The binder, a nanobody, covered a helical face of a death domain-containing protein from Amphimedon queenslandica, where acidic side chains surround an exposed phenylalanine. It also reached the target's C-terminal tail, which ends in a tryptophan.

Target sequence: MAASKNLPTELLLSSSQLTIDQLFYVADLLERCGFPQTRWYELGLTVGLHKDTLDAIKRDNDTTDDCLTEFLSKWLSRADSVDSKGGATFNSLSDALKSMNENAVVEKLDSIPVVQDSVQDW

Starting nanobody: QVQLQESGGGLVQPGSSLRLSCAASGFGFKYYGMHWVRQAPGKGPEWVSSISGKGDTTNYATSVKGRFSISRDNPSKTLYLQMNSLRPEDSAVYYCARNYNYGAEDDIDGLDYRGQGTQVTVSS

Computed backbone of the complex, before any changes:
């Protein structure tokens, strides 16, 4: 059998742990998919962050953008119960959005190629 | 589709000023650190400047510090480079580039897209 580098990229990346350095990619992705940023608190609960964590974020940040960024930071750091909800992965994000009835967001999310690296040679 | 388009280059005399612009589209501009990189004919790329997504942190190469100023306007999705006191050694194609890396917006290893460039030529 050939080496595993022929595995479907979408399947591999969908279940792979996202990391904190990808925060901007995830935030941008949610916005491009039409996720209503005002629902960040509910999304945080759904992916396993505790109420106390989300309340602190809401108290400590002045704008929805900063709240969303801080929520994503906690999620990507796998705080609270994030691991019990499947960790910080595209699959877990899609599942959470489905449970929130954001089906249009999920359709767009599921249709985006999982490989985003297109580094140009200088 | 990520697009970056530089403009504002030209042929100028030493001591002149130019302002470069970079129009961004196809991505959430406000989230990403942005850079200017320049390349003279027959030379490798030279990093010039960087700015954080929010615009609150800027950095400059020593060769341009005090003469160049980077800025951004997030509502219009535009990056700028104000170049003052231009010298012949500033002649190059200038590229704007996006940095994807949240934790290190000034790290050139995070650059993933660049535009087609705008030519700046400083000569008498």
């Amino acid at each position: 059998m050939a080496a595993s580098k022929n595995l479907p990229t979408e399947l591999l990346l969908s279940s792979s742990q996202l990391t904190i350095d990808q925060l901007f990619y995830v935030a941008d992705l949610l916005e491009r998919c039409g996720f209503p940023q005002t629902r960040w608190y509910e999304l945080g609960l759904t992916v396993g962050l505790h109420k106390d964590t989300l309340d602190a974020i809401k108290r400590d940040n002045d704008t929805t953008d900063d709240c969303l960024t801080e929520f994503l930071s906690k999620w990507l750091s796998r705080a609270d119960s994030v691991d019990s909800k499947g960790g910080a992965t595209f699959n877990s994000l899609s599942d959470a959005l489905k449970s929130m009835n954001e089906n249009a967001v999920v359709e767009k999310l599921d249709s985006i190629p999982v490989v985003q690296d297109s580094v140009q040679d200088w | 589709q990520v697009q970056l388009q530089e403009s504002g280059g030209g042929l100028v005399q030493p001591g002149s000023s130019l302002r470069l612009s970079c129009a961004a589209s196809g991505f959430g501009f406000k989230y990403y650190g942005m850079h200017w990189v320049r390349q003279a004919p027959g030379k490798g790329p030279e990093w010039v400047s960087s700015i954080s997504g929010k615009g609150d942190t800027t950095n400059y190469a020593t060769s341009v510090k005090g003469r160049f100023s980077i800025s951004r306007d997030n509502p219009s999705k535009t990056l700028y480079l104000q170049m003052n006191s231009l010298r012949p050694e500033d002649s190059a194609v200038y590229y704007c580039a996006r940095n994807y890396n949240y934790g290190a917006e000034d790290d050139i290893d995070g650059l993933d897209y660049r535009g087609q460039g705008t030519q700046v030529t400083v000569s008498s």

All structures and outcomes were predicted by computer, and none was checked by experiment. Residues are numbered sequentially along each chain, not by an antibody scheme, and belong to the binder unless marked as the target's.

Initially, Y31 and Y32 of CDR1 lay against target F24 and D28, while K30 and K54 formed salt bridges with target D65 and D66, respectively. Y102 of CDR3 covered the patch around target D21 and F24, and V37, P45, Y95, A97 and R114 surrounded target W122. Each mutant was made from, and compared with, the best design so far, called the working design.

## F27R/N101Y

F27R/N101Y, placed in the starting design, seemed from the prediction to be highly unfavorable to binding. F27 of CDR1 had only grazed target D28 and R32, and N101 of CDR3 had grazed target D21. The mutant could not be placed reliably on the target, and such light contacts did not explain so large a loss.

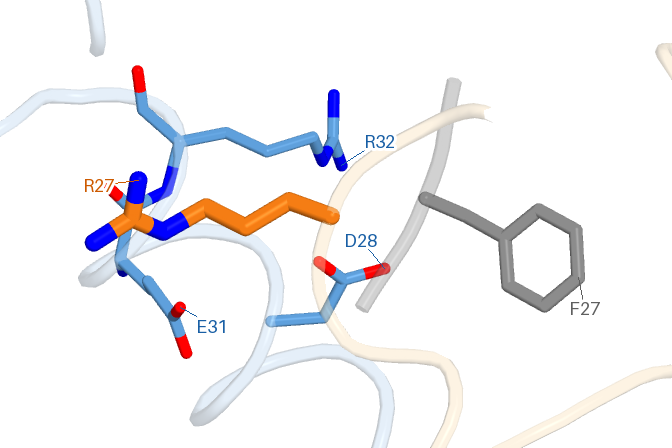
F27R near target D28, E31 and R32, with the mutant laid onto the earlier pose (old side chain gray, new orange, target residues blue). Only one of the repeated predictions is pictured each time, with dashes for its possible hydrogen bonds; only those that persist from model to model count as bonds in the text.

## Y32N/Y100F

Carrying Y32N/Y100F, the nanobody was predicted to bind far more weakly than the working design. Y32 had rested on target F24 and D28 and hydrogen-bonded to the latter, whereas Y100 of CDR3 made only glancing contact. No dependable complex emerged. Asparagine may be too short to replace the tyrosine, although that change was not tested alone.

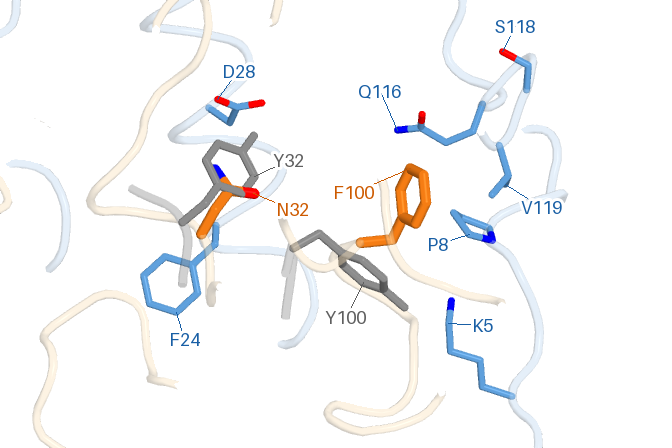
Y32N and Y100F, with target residues including F24, D28 and V119.

## Y32N/N101E/Y113K

The predicted effect of Y32N/N101E/Y113K on binding was strongly negative, and the mutant's position was uncertain. The Y32 ring was again removed, and glutamate introduced a possibly repulsive charge near target D21. Y113 of CDR3 had held no steady contact. The starting design was kept.

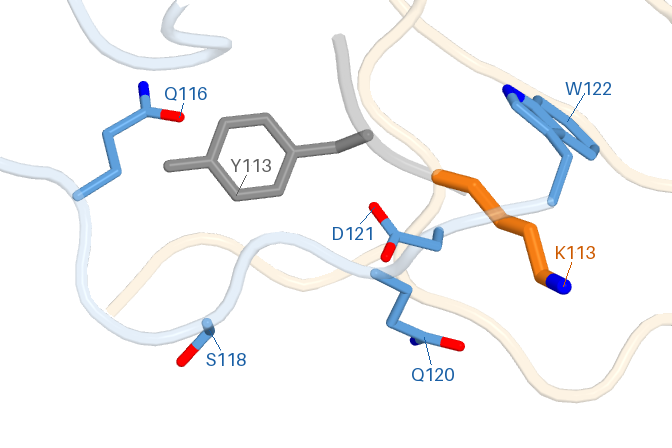
Y113K near target Q116, S118, Q120, D121 and W122.

## Y31W

In the model, Y31W appeared highly favorable to binding. The tyrosine had lain on target F24, A27 and D28, with hydrogen bonds to target E31 and Q37. In a shifted pose, tryptophan kept target A27, D28 and the bond to E31, and extended to target D65 and L68. Its larger ring probably spanned the neighboring helices better while still donating a hydrogen bond. This mutant became the working design, although D112 now sat near the like charge of target D117.

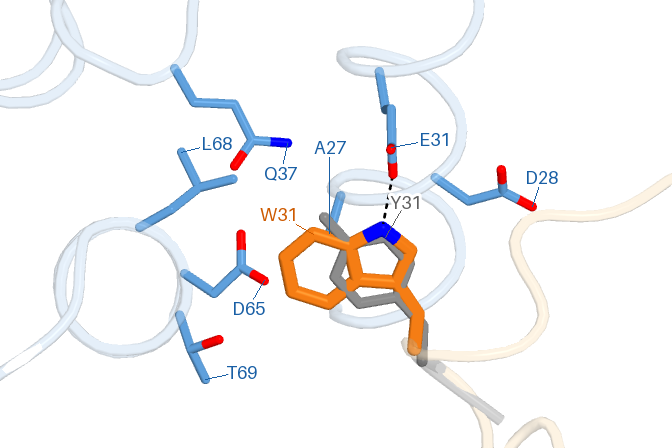
Y31W among target A27, D28, E31, Q37, D65 and L68.

## D112N

With D112N, the nanobody was expected to be a weaker binder than the working design. The neutral amide removed the like-charge pairing between CDR3 and target D117, but only brushed the tail, and K30 lost a salt bridge to target E31. Relieving the apparent repulsion was not enough here.

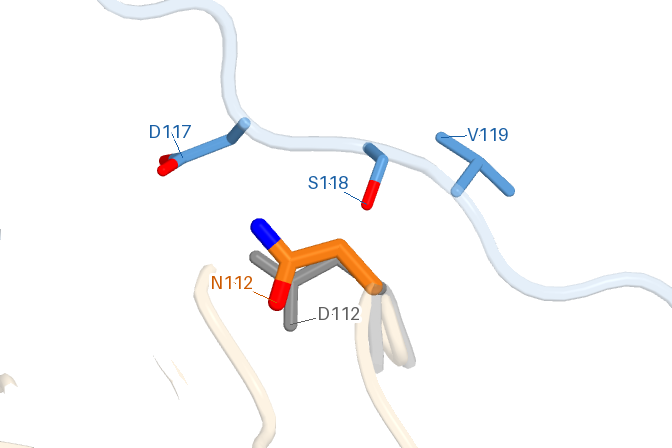
D112N beside target D117, S118 and V119.

## G28I/D112N

The computed effect of G28I/D112N on binding was strongly negative. G28 of CDR1 had hydrogen-bonded through its backbone to target D28. The loss exceeded that of D112N alone, suggesting that isoleucine was poorly accommodated in this background, but there was no reliable pose to show why.

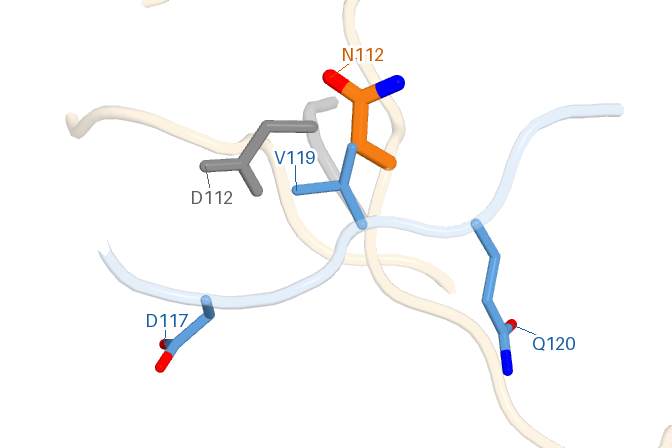
D112N with target D117, V119 and Q120.

## K30L/N101V

K30L/N101V, placed in the working design, seemed unfavorable to predicted binding. K30 had formed salt bridges with target E31 and D65, whereas leucine found no lasting partner. V101 settled against target D21, but W31 lost target D65 and Y102 lost target T69. Removing a positive charge from this acidic patch was a plausible cause.

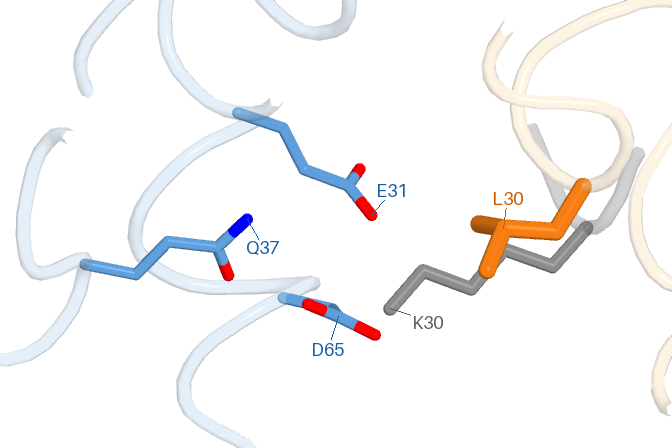
K30L near target E31, Q37 and D65.

## Y102M/D112K

Carrying Y102M/D112K, the nanobody was modelled as a far weaker binder than the working design. Y102 had covered target I20, D21, L23, F24 and T69, with a backbone hydrogen bond to target D21, and methionine held none of these. The pose shifted, and K112 gained a salt bridge to target D121 and contacts with target V119 and Q120. These additions on the tail apparently did not offset losses on the helices, including the bridge from K30 to target E31.

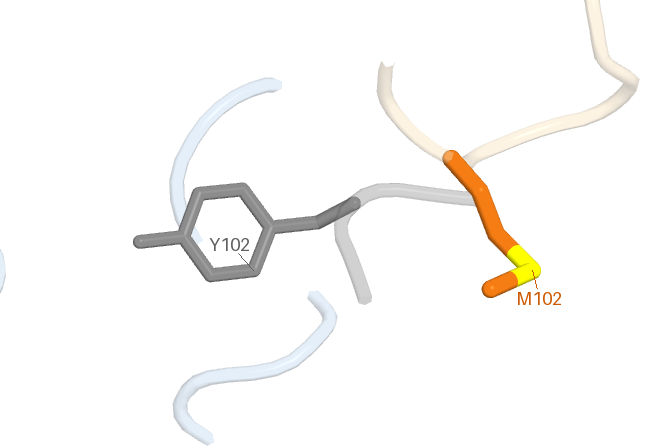
Y102M, with the old binder laid onto the new pose and no target residue close enough to draw.

## W31L

The effect of W31L on predicted binding was strongly negative, and no trustworthy pose remained. Leucine is hydrophobic, but its side chain cannot hydrogen-bond to target E31, and it was probably too small to reach from target A27 to L68 as tryptophan had.

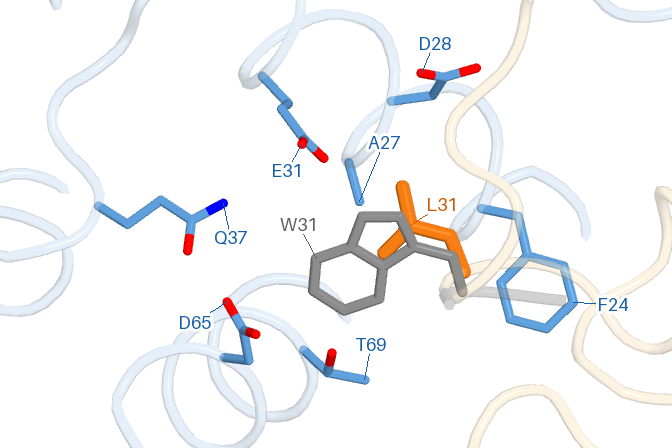
W31L among target F24, A27, D28, E31 and D65.

## W31R/K54N

W31R/K54N appeared highly unfavorable to binding in the prediction. R31 formed salt bridges with target E31 and D65 but gave up target L68, and K30 lost its own bridge to target E31. In CDR2, N54 reduced the salt bridge with target D66 to a hydrogen bond, while D56 came close to that same acid. Matching charge at position 31 may be a poor substitute for a broad ring, though the changes were not separated.

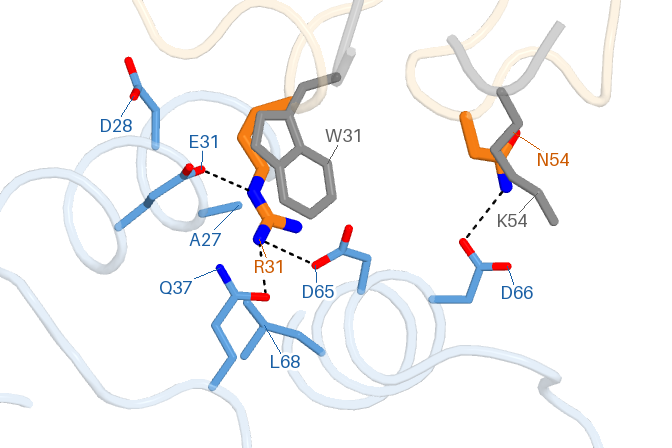
W31R and K54N with target D28, E31, Q37, D65, D66 and L68.

## G28I/Y102S/D112N

With G28I/Y102S/D112N, the nanobody was predicted to bind far more weakly than the working design. Serine removed the ring that had covered the patch around target F24, and the accompanying changes had already fared badly together. The mutant had no well-defined placement, so its contacts could not be assessed.

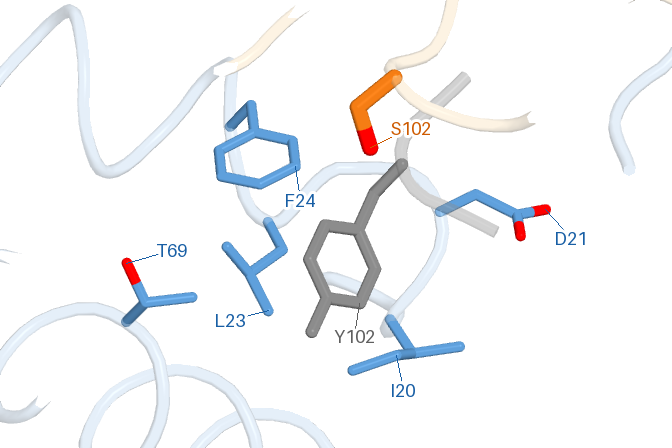
Y102S near target I20, D21, L23, F24 and T69.

## F29L/W31Y/Y100V

The modelled effect of F29L/W31Y/Y100V on binding was negative. The restored Y31 still hydrogen-bonded to target E31 but no longer lay on target D65 or L68, consistent with the earlier advantage of tryptophan. Position 29 had no steady contact before or after, and V100 only skimmed target N6. As the pose shifted, Y32 lost target F24 and Y102 lost its backbone bond to target D21.

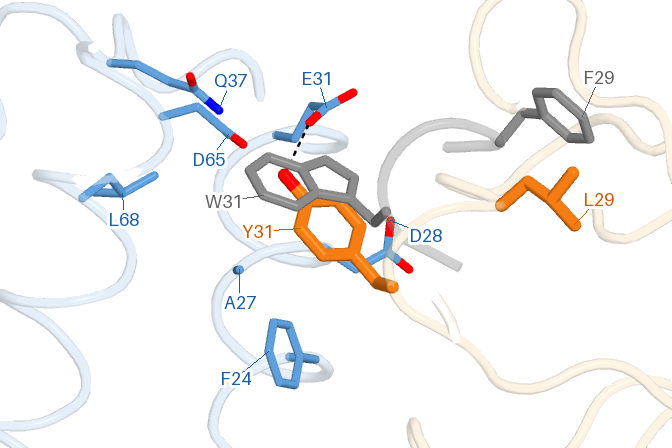
W31Y and F29L with target F24, D28, E31, D65 and L68.

## F29L/Y102S

F29L/Y102S, placed in the working design, seemed favorable to predicted binding. Of the tyrosine's partners, S102 kept only target F24, and L29 had no steady contact. The pose shifted, however, bringing W31 against target E31, Y100 against target D21 and framework Q39 against target W122, and separating D112 from target D117. A97 and E105 lost their contacts. The smaller side chains may have let the loops reseat, but neither change could be credited alone. Both were carried forward.

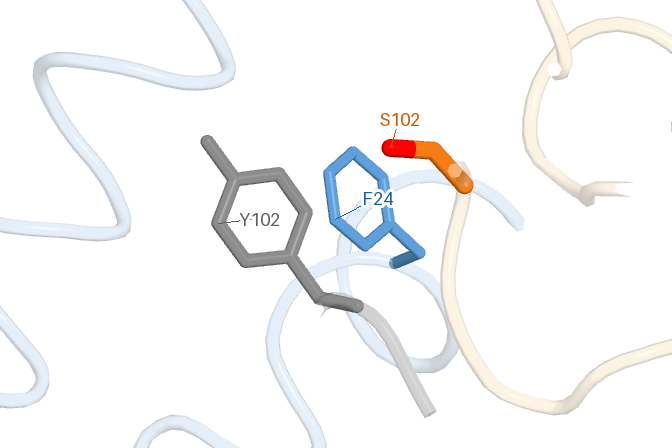
Y102S beside target F24, with the old binder laid onto the new pose.

## G28D/G110M/L111Y

Carrying G28D/G110M/L111Y, the nanobody was expected to be a far weaker binder than the working design. The new aspartate kept the backbone bond to target D28 but pressed against the like charge of target E31, with which W31 lost its packing. In CDR3, M110 found no partner, while Y111 added hydrogen bonds to target Q120 and W122. Repulsion at the acidic helix may have outweighed those gains.

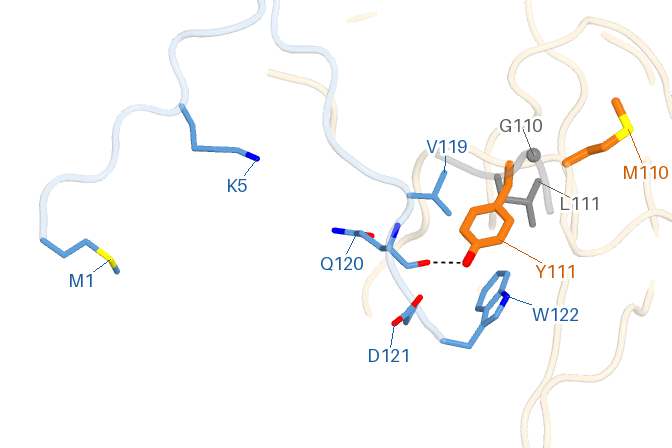
L111Y and G110M near target V119, Q120, D121 and W122.

## W31Y/Y32R/S102G

The predicted effect of W31Y/Y32R/S102G on binding was strongly negative. Y31 lost target L68, and G102 scarcely reached target F24. The binder's new R32 formed a salt bridge with target D28 but also approached the target's own R32. K30, Y100 and N101 lost contacts too, suggesting a general loosening across the helical face.

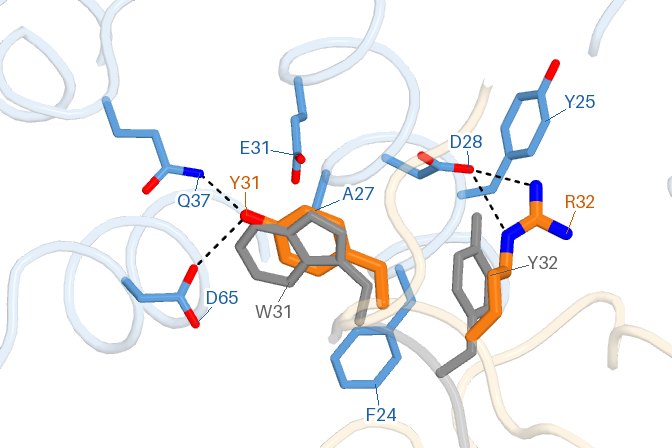
W31Y and Y32R with target F24, D28, E31, Q37 and D65.

## D112E

D112E appeared unfavorable to binding in the model. In the working design, D112 shared a backbone hydrogen bond with target V119. Glutamate lost that bond and touched the tail only lightly, while neighboring contacts rearranged. Since the charge was unchanged, the extra length was the likely cause.

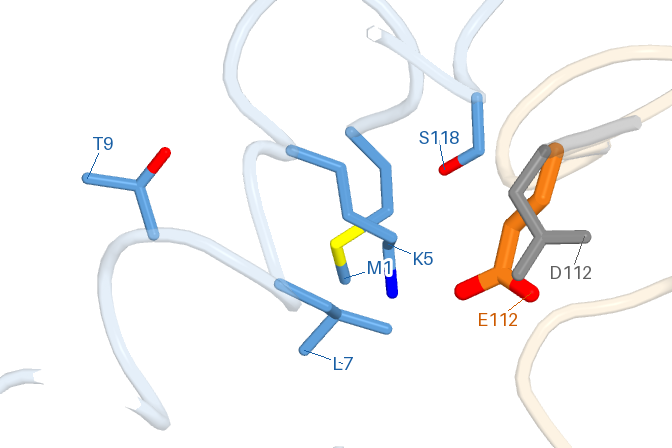
D112E near target K5, L7, T9 and S118.

## G28I/D107G/D112N

With G28I/D107G/D112N, the nanobody was predicted to be a stronger binder than the working design, which it replaced. I28 kept the backbone bond to target D28 and lay across target D28, E31 and R32. In a shifted pose, N112 rested on target D117, R98 formed a salt bridge with that aspartate, and L111 gained a backbone bond to target Q120.

Position 107 of CDR3 made no steady contact with either side chain. G28I/D112N had previously been strongly unfavorable, so its value apparently depended on loop flexibility from G107, on the F29L/Y102S background, or on both.

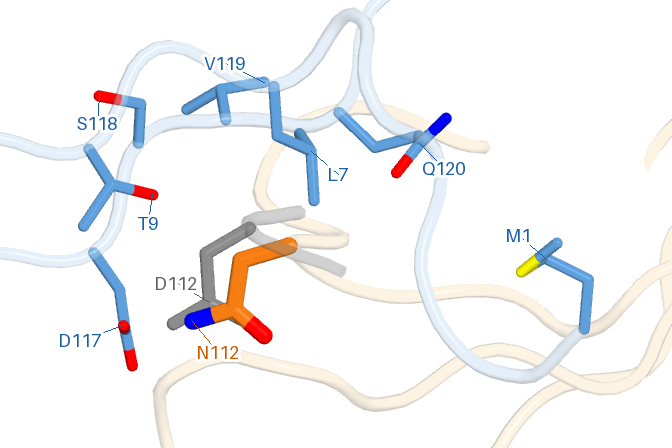
D112N among target L7, D117, S118, V119 and Q120.

## N101K

The computed effect of N101K on binding was negative, and the change was dropped. N101 had rested against target F24, whereas lysine only grazed it and formed no salt bridge with nearby target D21. The compact amide probably fitted this site better.

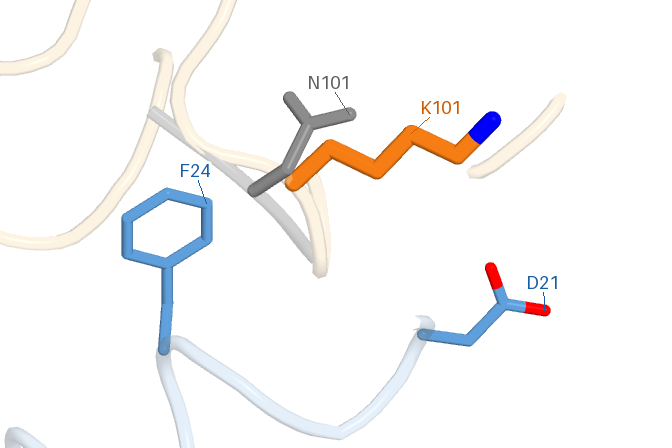
N101K beside target D21 and F24.

## The resulting design

The best design overall carried G28I/F29L/Y31W/Y102S/D107G/D112N. It was predicted to bind far better than the starting nanobody, with a confidently modelled interface.

Final sequence: QVQLQESGGGLVQPGSSLRLSCAASGFILKWYGMHWVRQAPGKGPEWVSSISGKGDTTNYATSVKGRFSISRDNPSKTLYLQMNSLRPEDSAVYYCARNYNSGAEDGIDGLNYRGQGTQVTVSS

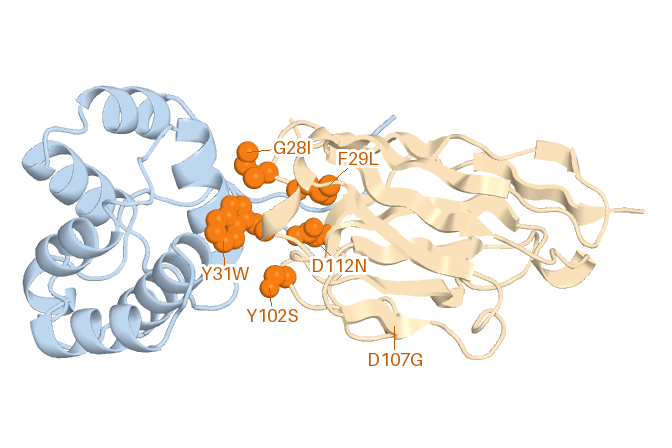
The whole final complex, with the target pale blue, the binder pale orange and side chains that differ from the start as orange spheres.

## What the predictions favored

On the helical face, the predictions favored an interface carried by CDR1. The clearest preference was for tryptophan at position 31, a broad ring that reached target L68 and hydrogen-bonded to target E31. Around it, the better designs kept Y32 on target F24 and D28, and lysines at 30 and 54 facing target E31, D65 and D66. In CDR3, Y100 covered target D21, and compact polar residues at 101 and 102 suited target F24.

On the tail, the favored design enclosed target W122 with V37, P45, Y95, A97, I108 and R114, and met target D117 with positive R98, neutral N112 and aromatic Y113. I28, S102 and N112 were favored only in context: together they fared badly in a mutant lacking L29 and G107, neither of which held a steady target contact.

The predictions argued against smaller residues at 31, lysine at 101 and glutamate at 112. Less directly, from combined changes, they disfavored replacing Y32 or either lysine, placing an acid beside target E31, and gaining contacts on the tail at the expense of the helical face.